# Reshaping a nanobody against a DUF2693 protein

The surface this nanobody covers, on a DUF2693 domain-containing protein from Bacteroidaceae, spans strands, helical segments and loops. It mixes hydrophobic side chains with histidines and arginines.

Target: MKKQTLGHQPNHVTKEERVENLWKKLIRQETDLSDETIAWMTRRILQLTDYMAYGCALIAYRKQNGEFYMARGTLVYYEAHFHRKYDIEHIRNHVVYWDIEQQGWRTFQIENFLEWKPVVN

Starting nanobody: QVQLVESGGRLVQTGGSLRLSCAASGDTSSILEMGWFRQAPGKEREFVAAIFWDSGTTYYADSVAGRFTISRDNAKNTVALQMNSLKPEDTAIYYCAADAITGDDILPIYWGQGTQVTVSS

Predicted structure:
């Protein structure tokens, strides 16, 4: 475990912590995964959304129909298209991304997430 | 799979008020957010206001902030736009819009037919 963030106040929960707690609960409801795996998934997805604000990621997940899907995705165009910043707290149990190859917005359900990595140029 | 029908557009005097309504039907359980856009003659369609379906969080264009209020009745699949302190610059066709997640994880935007608002000086 990385060291605690200095300055964290008792009784104050960051937006990231609120989302993390919600997502762990939602994934636990939909899967039989261990608490350790659920915590890892939640952190990886949070890192993904942070990265996609400025870059492109290769994302792997299962679609609603169970099929494996892999896409190069980004959120760089989100504010221009939706006229507001991407607010992860108000997107329920989905992540929205722009699919570069398909040239369209897609979502994935957080419990179906597998992994991501940066697209490096 | 989502149909949107606007109503309430009419002629109104400067300084007046008007309430627009939009009824959503079809697969409304998949709606992520709804909102309003407008298009004046000879201009591009512009964002007016949006509301997230689940959280109720609202967003407004700077040009209407403080004068317009978007609201949703979560039990009725209806959004409304209360427009106060109307100006001739608010004259436009007002379009209801919704983003909804499809079963194949695409996030299309659905549009209504529009309702005309005319603000006389």
């Amino acid at each position: 475990m990385k060291k605690q963030t200095l300055g964290h106040q008792p009784n104050h929960v960051t937006k990231e912590e609120r989302v993390e707690n919600l997502w762990k609960k939602l994934i636990r409801q939909e899967t039989d995964l261990s608490d350790e795996t659920i915590a890892w998934m939640t952190r990886r997805i949070l890192q993904l959304t942070d990265y996609m604000a400025y870059g492109c990621a290769l994302i792997a997940y299962r679609k609603q129909n169970g099929e494996f899907y892999m896409a190069r995705g980004t959120l760089v165009y989100y504010e221009a298209h939706f006229h507001r910043k991407y607010d992860i707290e108000h997107i329920r149990n989905h992540v929205v991304y722009w699919d570069i190859e398909q040239q369209g917005w897609r979502t994935f359900q957080i419990e179906n997430f597998l992994e991501w990595k940066p697209v490096v140029n | 799979q989502v149909q949107l029908v606007e109503s309430g557009g009419r002629l109104v005097q400067t300084g007046g008020s008007l309430r627009l309504s939009c009824a959503a039907s079809g697969d409304t359980s998949s709606i992520l957010e709804m909102g309003w856009f407008r298009q004046a003659p000879g201009k591009e369609r512009e964002f007016v206001a949006a509301i997230f379906w689940d959280s109720g969080t609202t967003y407004y264009a700077d040009s209407v902030a403080g004068r317009f209020t978007i609201s949703r009745d979560n039990a009725k699949n209806t959004v409304a736009l209360q427009m106060n302190s109307l100006k001739p610059e608010d004259t436009a066709i007002y379009y209801c819009a919704a983003d909804a997640i499809t079963g194949d994880d695409i996030l299309p935007i659905y549009w209504g037919q529009g309702t005309q608002v005319t603000v006389s000086s």

Numbering runs sequentially along each chain, without an antibody scheme. All structures here, and every verdict on whether binding rises, falls or holds, come from computation rather than experiment. Each mutant is made from, and compared with, the working design, the best so far. Replacements are always in the nanobody; target residues are labelled as such.

## Y59→F and L107→M

Y59 in CDR2 lies against target R84. L107 in CDR3 touches target V96, W105 and T107, and pairs with the W105 backbone. Predicted affinity is lower, with no reliable binding arrangement. Flexible methionine may fill leucine's site less well, but the replacements are not separated here.

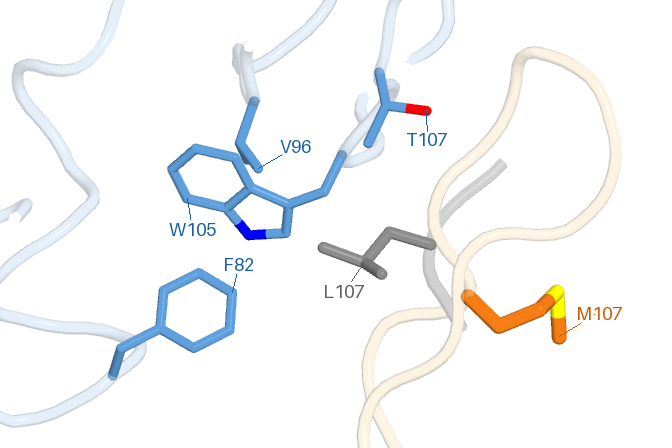
L107→M overlaid on the working design's pose near target V96, W105 and T107, with the old side chain gray, the new orange and the target's residues blue. Throughout, dashed lines are the polar contacts of just the one model drawn; some don't hold up in repeat predictions, and the text doesn't count them.

## L32→F

L32 in CDR1 rests on target I91, a helix residue. The mutant comes out behind in the prediction. Its placement on the target is uncertain, so contacts cannot explain the result.

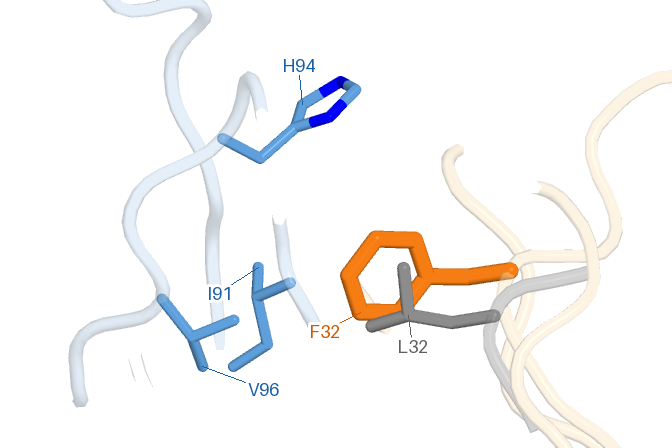
L32→F with target I91, H94 and V96.

## I101→W

I101 in CDR3 sits against the target's strand residues H94 and T107. Predicted affinity is much lower, and no trustworthy pose emerges. The indole may be too bulky for this spot.

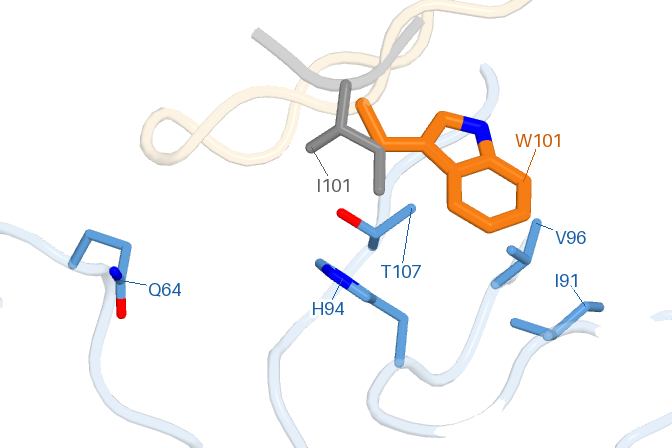
I101→W with target Q64, H94 and T107.

## D104→W

D104 in CDR3 hydrogen-bonds through its backbone to target R106. This mutant falls far behind in the prediction and lacks a dependable pose. Tryptophan adds bulk and removes a negative charge near an arginine; either could be costly.

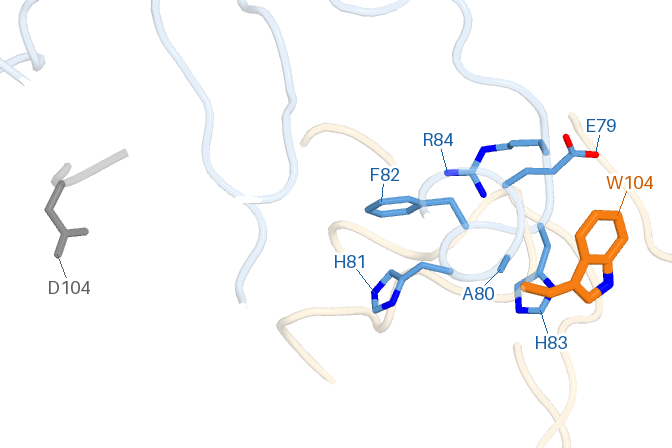
D104→W superimposed on the working design's pose, with target residues E79 to R84.

## I101→E and L107→I

Both original CDR3 residues touch target T107, with I101 also reaching target H94, and L107 target V96 and W105. Predicted affinity is far lower, and the complex is poorly defined. Burying a carboxylate or branching the side chain next to the paired backbone could each be responsible.

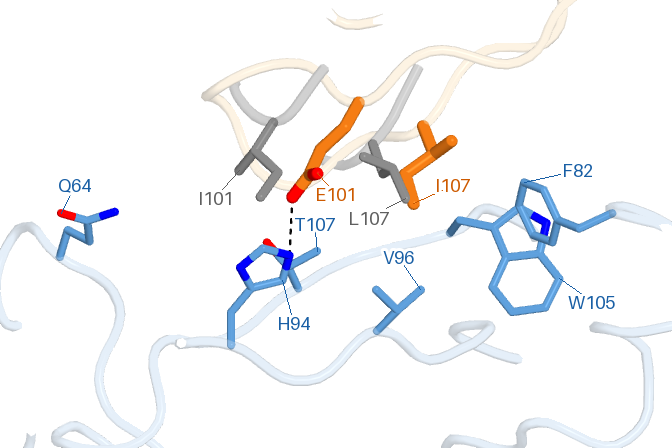
I101→E and L107→I with target H94, V96, W105 and T107.

## T102→L and I109→P

In CDR3, the T102 backbone hydrogen-bonds to target Q64, while I109 leans on target H81. The pair comes out far behind in the prediction, without a credible pose. Proline may distort the loop, though leucine's share is unknown.

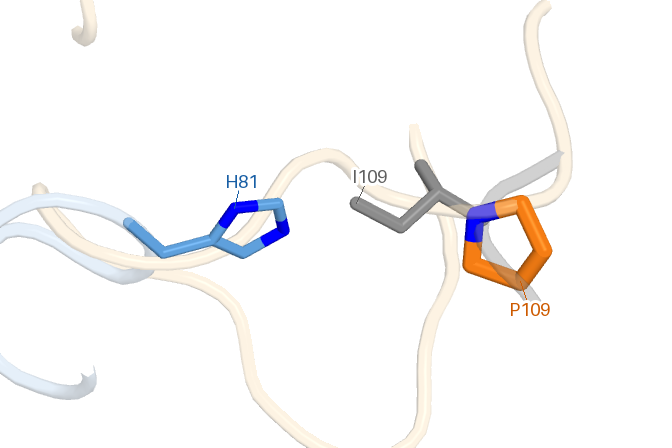
I109→P laid onto the working design's pose beside target H81.

## L32→F and D105→S

L32 touches target I91. D105 in CDR3 hydrogen-bonds to both side chain and backbone of target Q64, and pairs its own backbone with target T107. Predicted affinity is much lower, and the pose is unresolved. The drop exceeds that for L32→F alone, suggesting that short, neutral serine cannot do the aspartate's job.

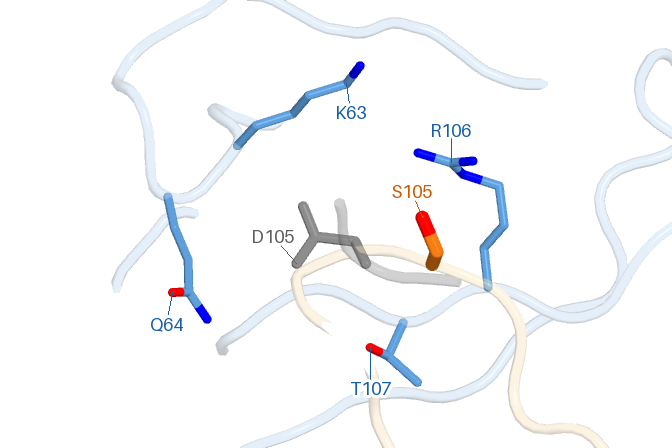
D105→S with target K63, Q64, R106 and T107.

## F52→Y and Y59→W

In CDR2, F52 covers target H90 and I91, and Y59 meets target R84. Predicted affinity is about the same, so neither is kept. Y52 touches only H90, W59 still meets R84, and nanobody I109 loses target H81. Both positions appear to tolerate another aromatic ring.

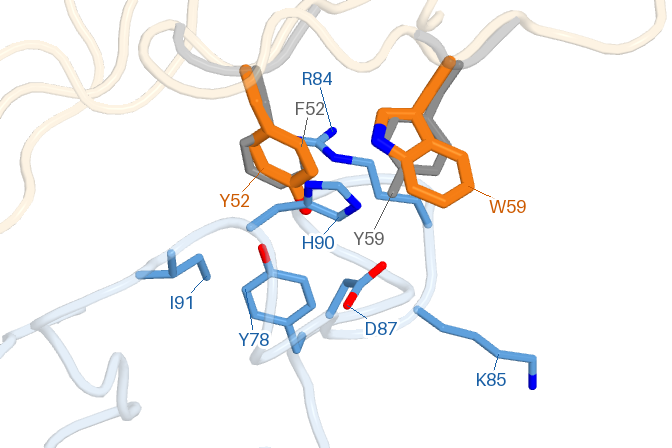
F52→Y and Y59→W with target R84, H90 and I91.

## L107→P

L107 provides both hydrophobic contact with the target's strands and a backbone bond to target W105. The mutant comes out behind in the prediction, with no convincing pose. Proline lacks an amide hydrogen and has a different shape, so it probably disturbs both roles.

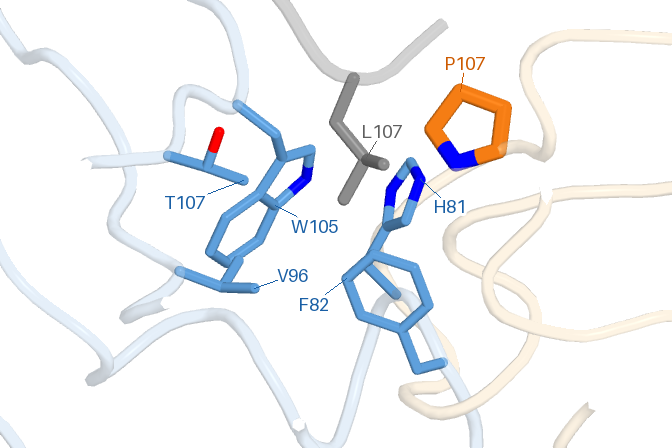
L107→P overlaid on the working design's pose, with target V96, W105 and T107.

## T57→S

T57 in CDR2 touches and hydrogen-bonds to target H90. The mutant comes out level in the prediction and is not adopted. Serine keeps both interactions, so the threonine methyl seems dispensable.

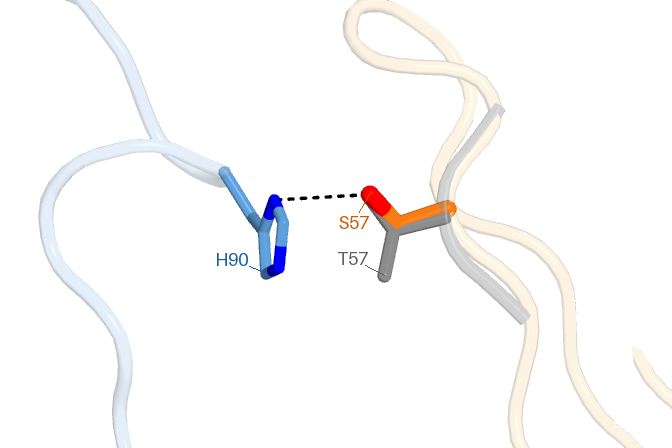
T57→S beside target H90.

## D99→V

D99 in CDR3 only grazes target F82 and R84. Predicted affinity is essentially unchanged, and the working design stands. Valine is equally peripheral. Nearby, nanobody D104 and D105 lose hydrogen bonds to target R106 and Q64 respectively, but D104 gains contact with target K63 and D105 a salt bridge to target R106. These shifts may cancel.

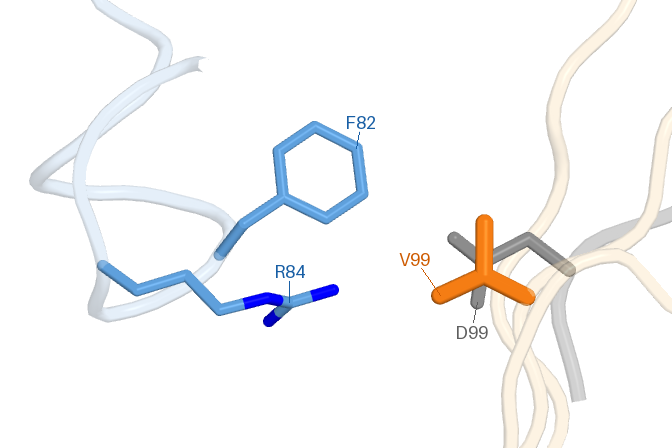
D99→V with target F82 and R84.

## E33→D

E33 in CDR1 forms a salt bridge with target R84. Predicted affinity is far lower, and the nanobody cannot be placed reliably. Aspartate keeps the charge but is one methylene shorter, so reach probably matters.

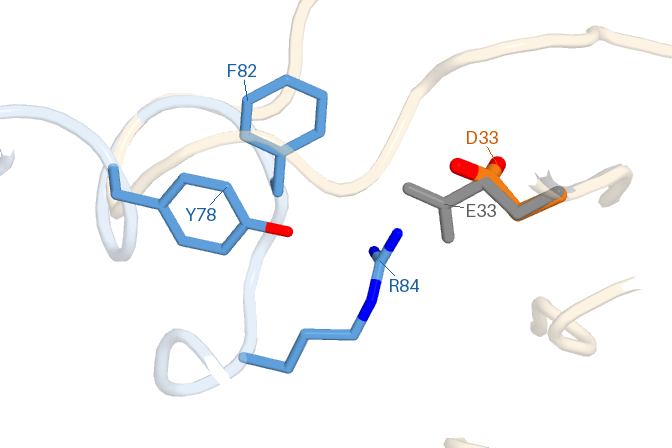
E33→D superimposed on the working design's pose, with target Y78, F82 and R84.

## G103→D

G103 in CDR3 has only marginal contact with target Q64. The mutant comes out ahead in the prediction and becomes the working design. D103 hardly touches Q64 either, though the backbone of nanobody I31 gains a hydrogen bond to target R92. Aspartate might stiffen the loop or complement the basic surface; its own contacts do not explain the gain.

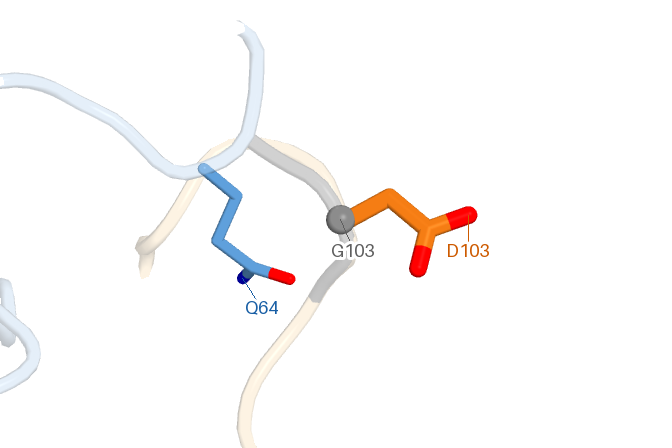
G103→D beside target Q64.

## T57→S and I106→R

T57 hydrogen-bonds to target H90, and I106 in CDR3 brushes target W105 and R106. Predicted affinity is higher, and both replacements are carried forward. S57 retains the H90 contacts. The new arginine sits near the like charge of target R106, while nanobody I31 and D54 lose bonds to target R92, so the contacts leave the gain unexplained. The earlier neutral result for T57→S points to the arginine, though it is never tested alone.

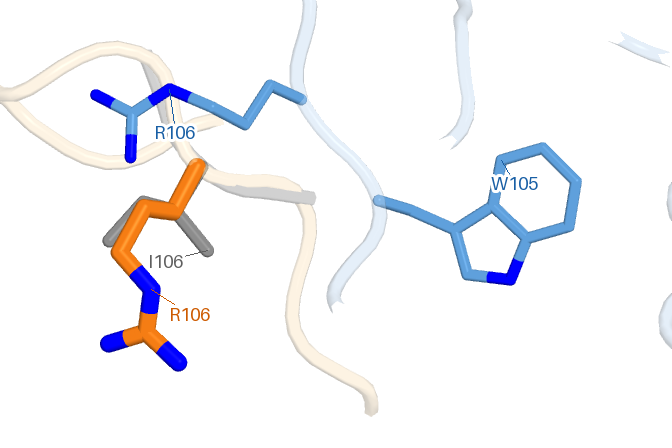
I106→R with target W105 and R106.

## A50→I and T102→A

A50 in CDR2 scarcely reaches target R84, and the T102 backbone bonds to target Q64. This mutant comes out behind in the prediction. I50 now presses against R84, but A102 has no steady contact. Nanobody F52 loses target I91, and I101 loses target T107. New salt bridges, from D54 to target R92 and D104 to target K63, apparently do not compensate. Either replacement could be the cause.

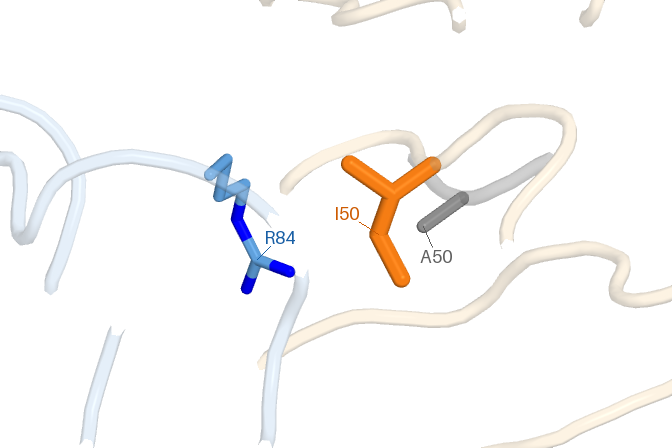
A50→I beside target R84.

## Y59→F

Y59 lies along target R84. Predicted affinity holds roughly steady, and tyrosine stays. F59 keeps the R84 contact, although nanobody S55 loses touch with target H90. The ring seems more important than its hydroxyl. This also casts suspicion on L107→M in the first mutant, albeit in a different background.

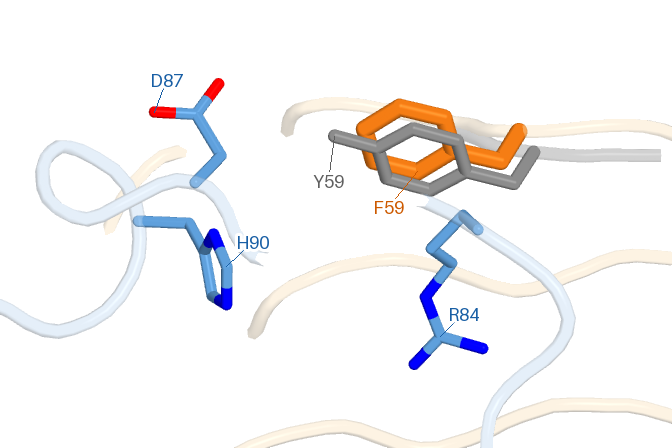
Y59→F with target R84, D87 and H90.

## L32→F

L32 contacts target I91, now in a nanobody carrying S57, D103 and R106. Predicted affinity is higher, and the mutant becomes the working design. F32 extends from target I91 to H94 and V96. Nanobody D54 gains a salt bridge to target R92, and S55 also reaches R92. S55 now bonds to the backbone of target H90, as the earlier S55 and S57 hydrogen bonds to that residue disappear. The broader hydrophobic contact plausibly helps, but the same replacement lowered predicted affinity in the starting nanobody, so its benefit seems to depend on the intervening changes.

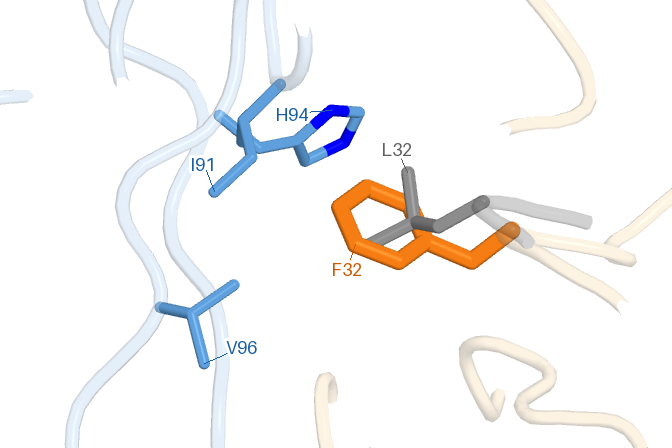
L32→F with target I91, H94 and V96.

## The resulting design

The best design overall carries L32→F, T57→S, G103→D and I106→R. It comes out far ahead of the start in the prediction, with a confidently modelled interface.

Final nanobody: QVQLVESGGRLVQTGGSLRLSCAASGDTSSIFEMGWFRQAPGKEREFVAAIFWDSGSTYYADSVAGRFTISRDNAKNTVALQMNSLKPEDTAIYYCAADAITDDDRLPIYWGQGTQVTVSS

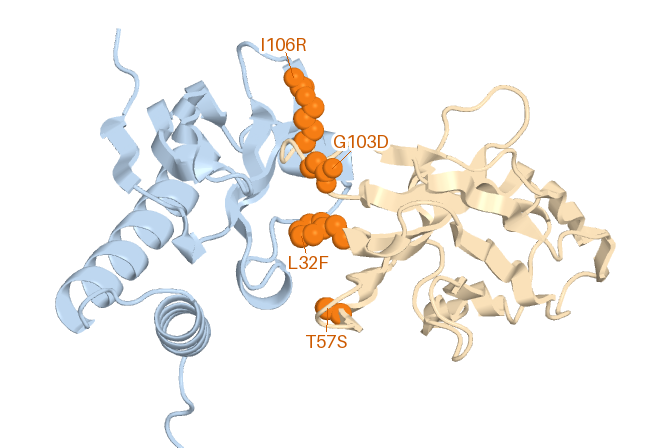
The whole final complex, with the target pale blue, the nanobody pale orange and side chains that differ from the start as orange spheres.

## What this target wants

Along the target's strands, the predictions favor moderately sized hydrophobic side chains, I101 and L107, with the backbones of nanobody residues 105 and 107 paired to target T107 and W105. Phenylalanine at 32 covers target I91, H94 and V96, but is favored only alongside the other retained replacements.

They also favor acids facing the target's basic residues: full-length E33 for target R84, D54 for target R92, and D104 for target K63 and R106. D105 anchors target Q64. Aspartate at 103 and probably arginine at 106 help, for unclear reasons.

Aromatic rings suit positions 52 and 59, and a small hydroxyl side chain suits 57. Framework residues F37 and F47 meet target H83, though neither is tested.

The predictions argue against shortening E33, tryptophan at 101 or 104, and proline at 107. Serine at 105, glutamate at 101, proline at 109, methionine or isoleucine at 107, and replacements of T102 are also suspect, though each appears only in combination.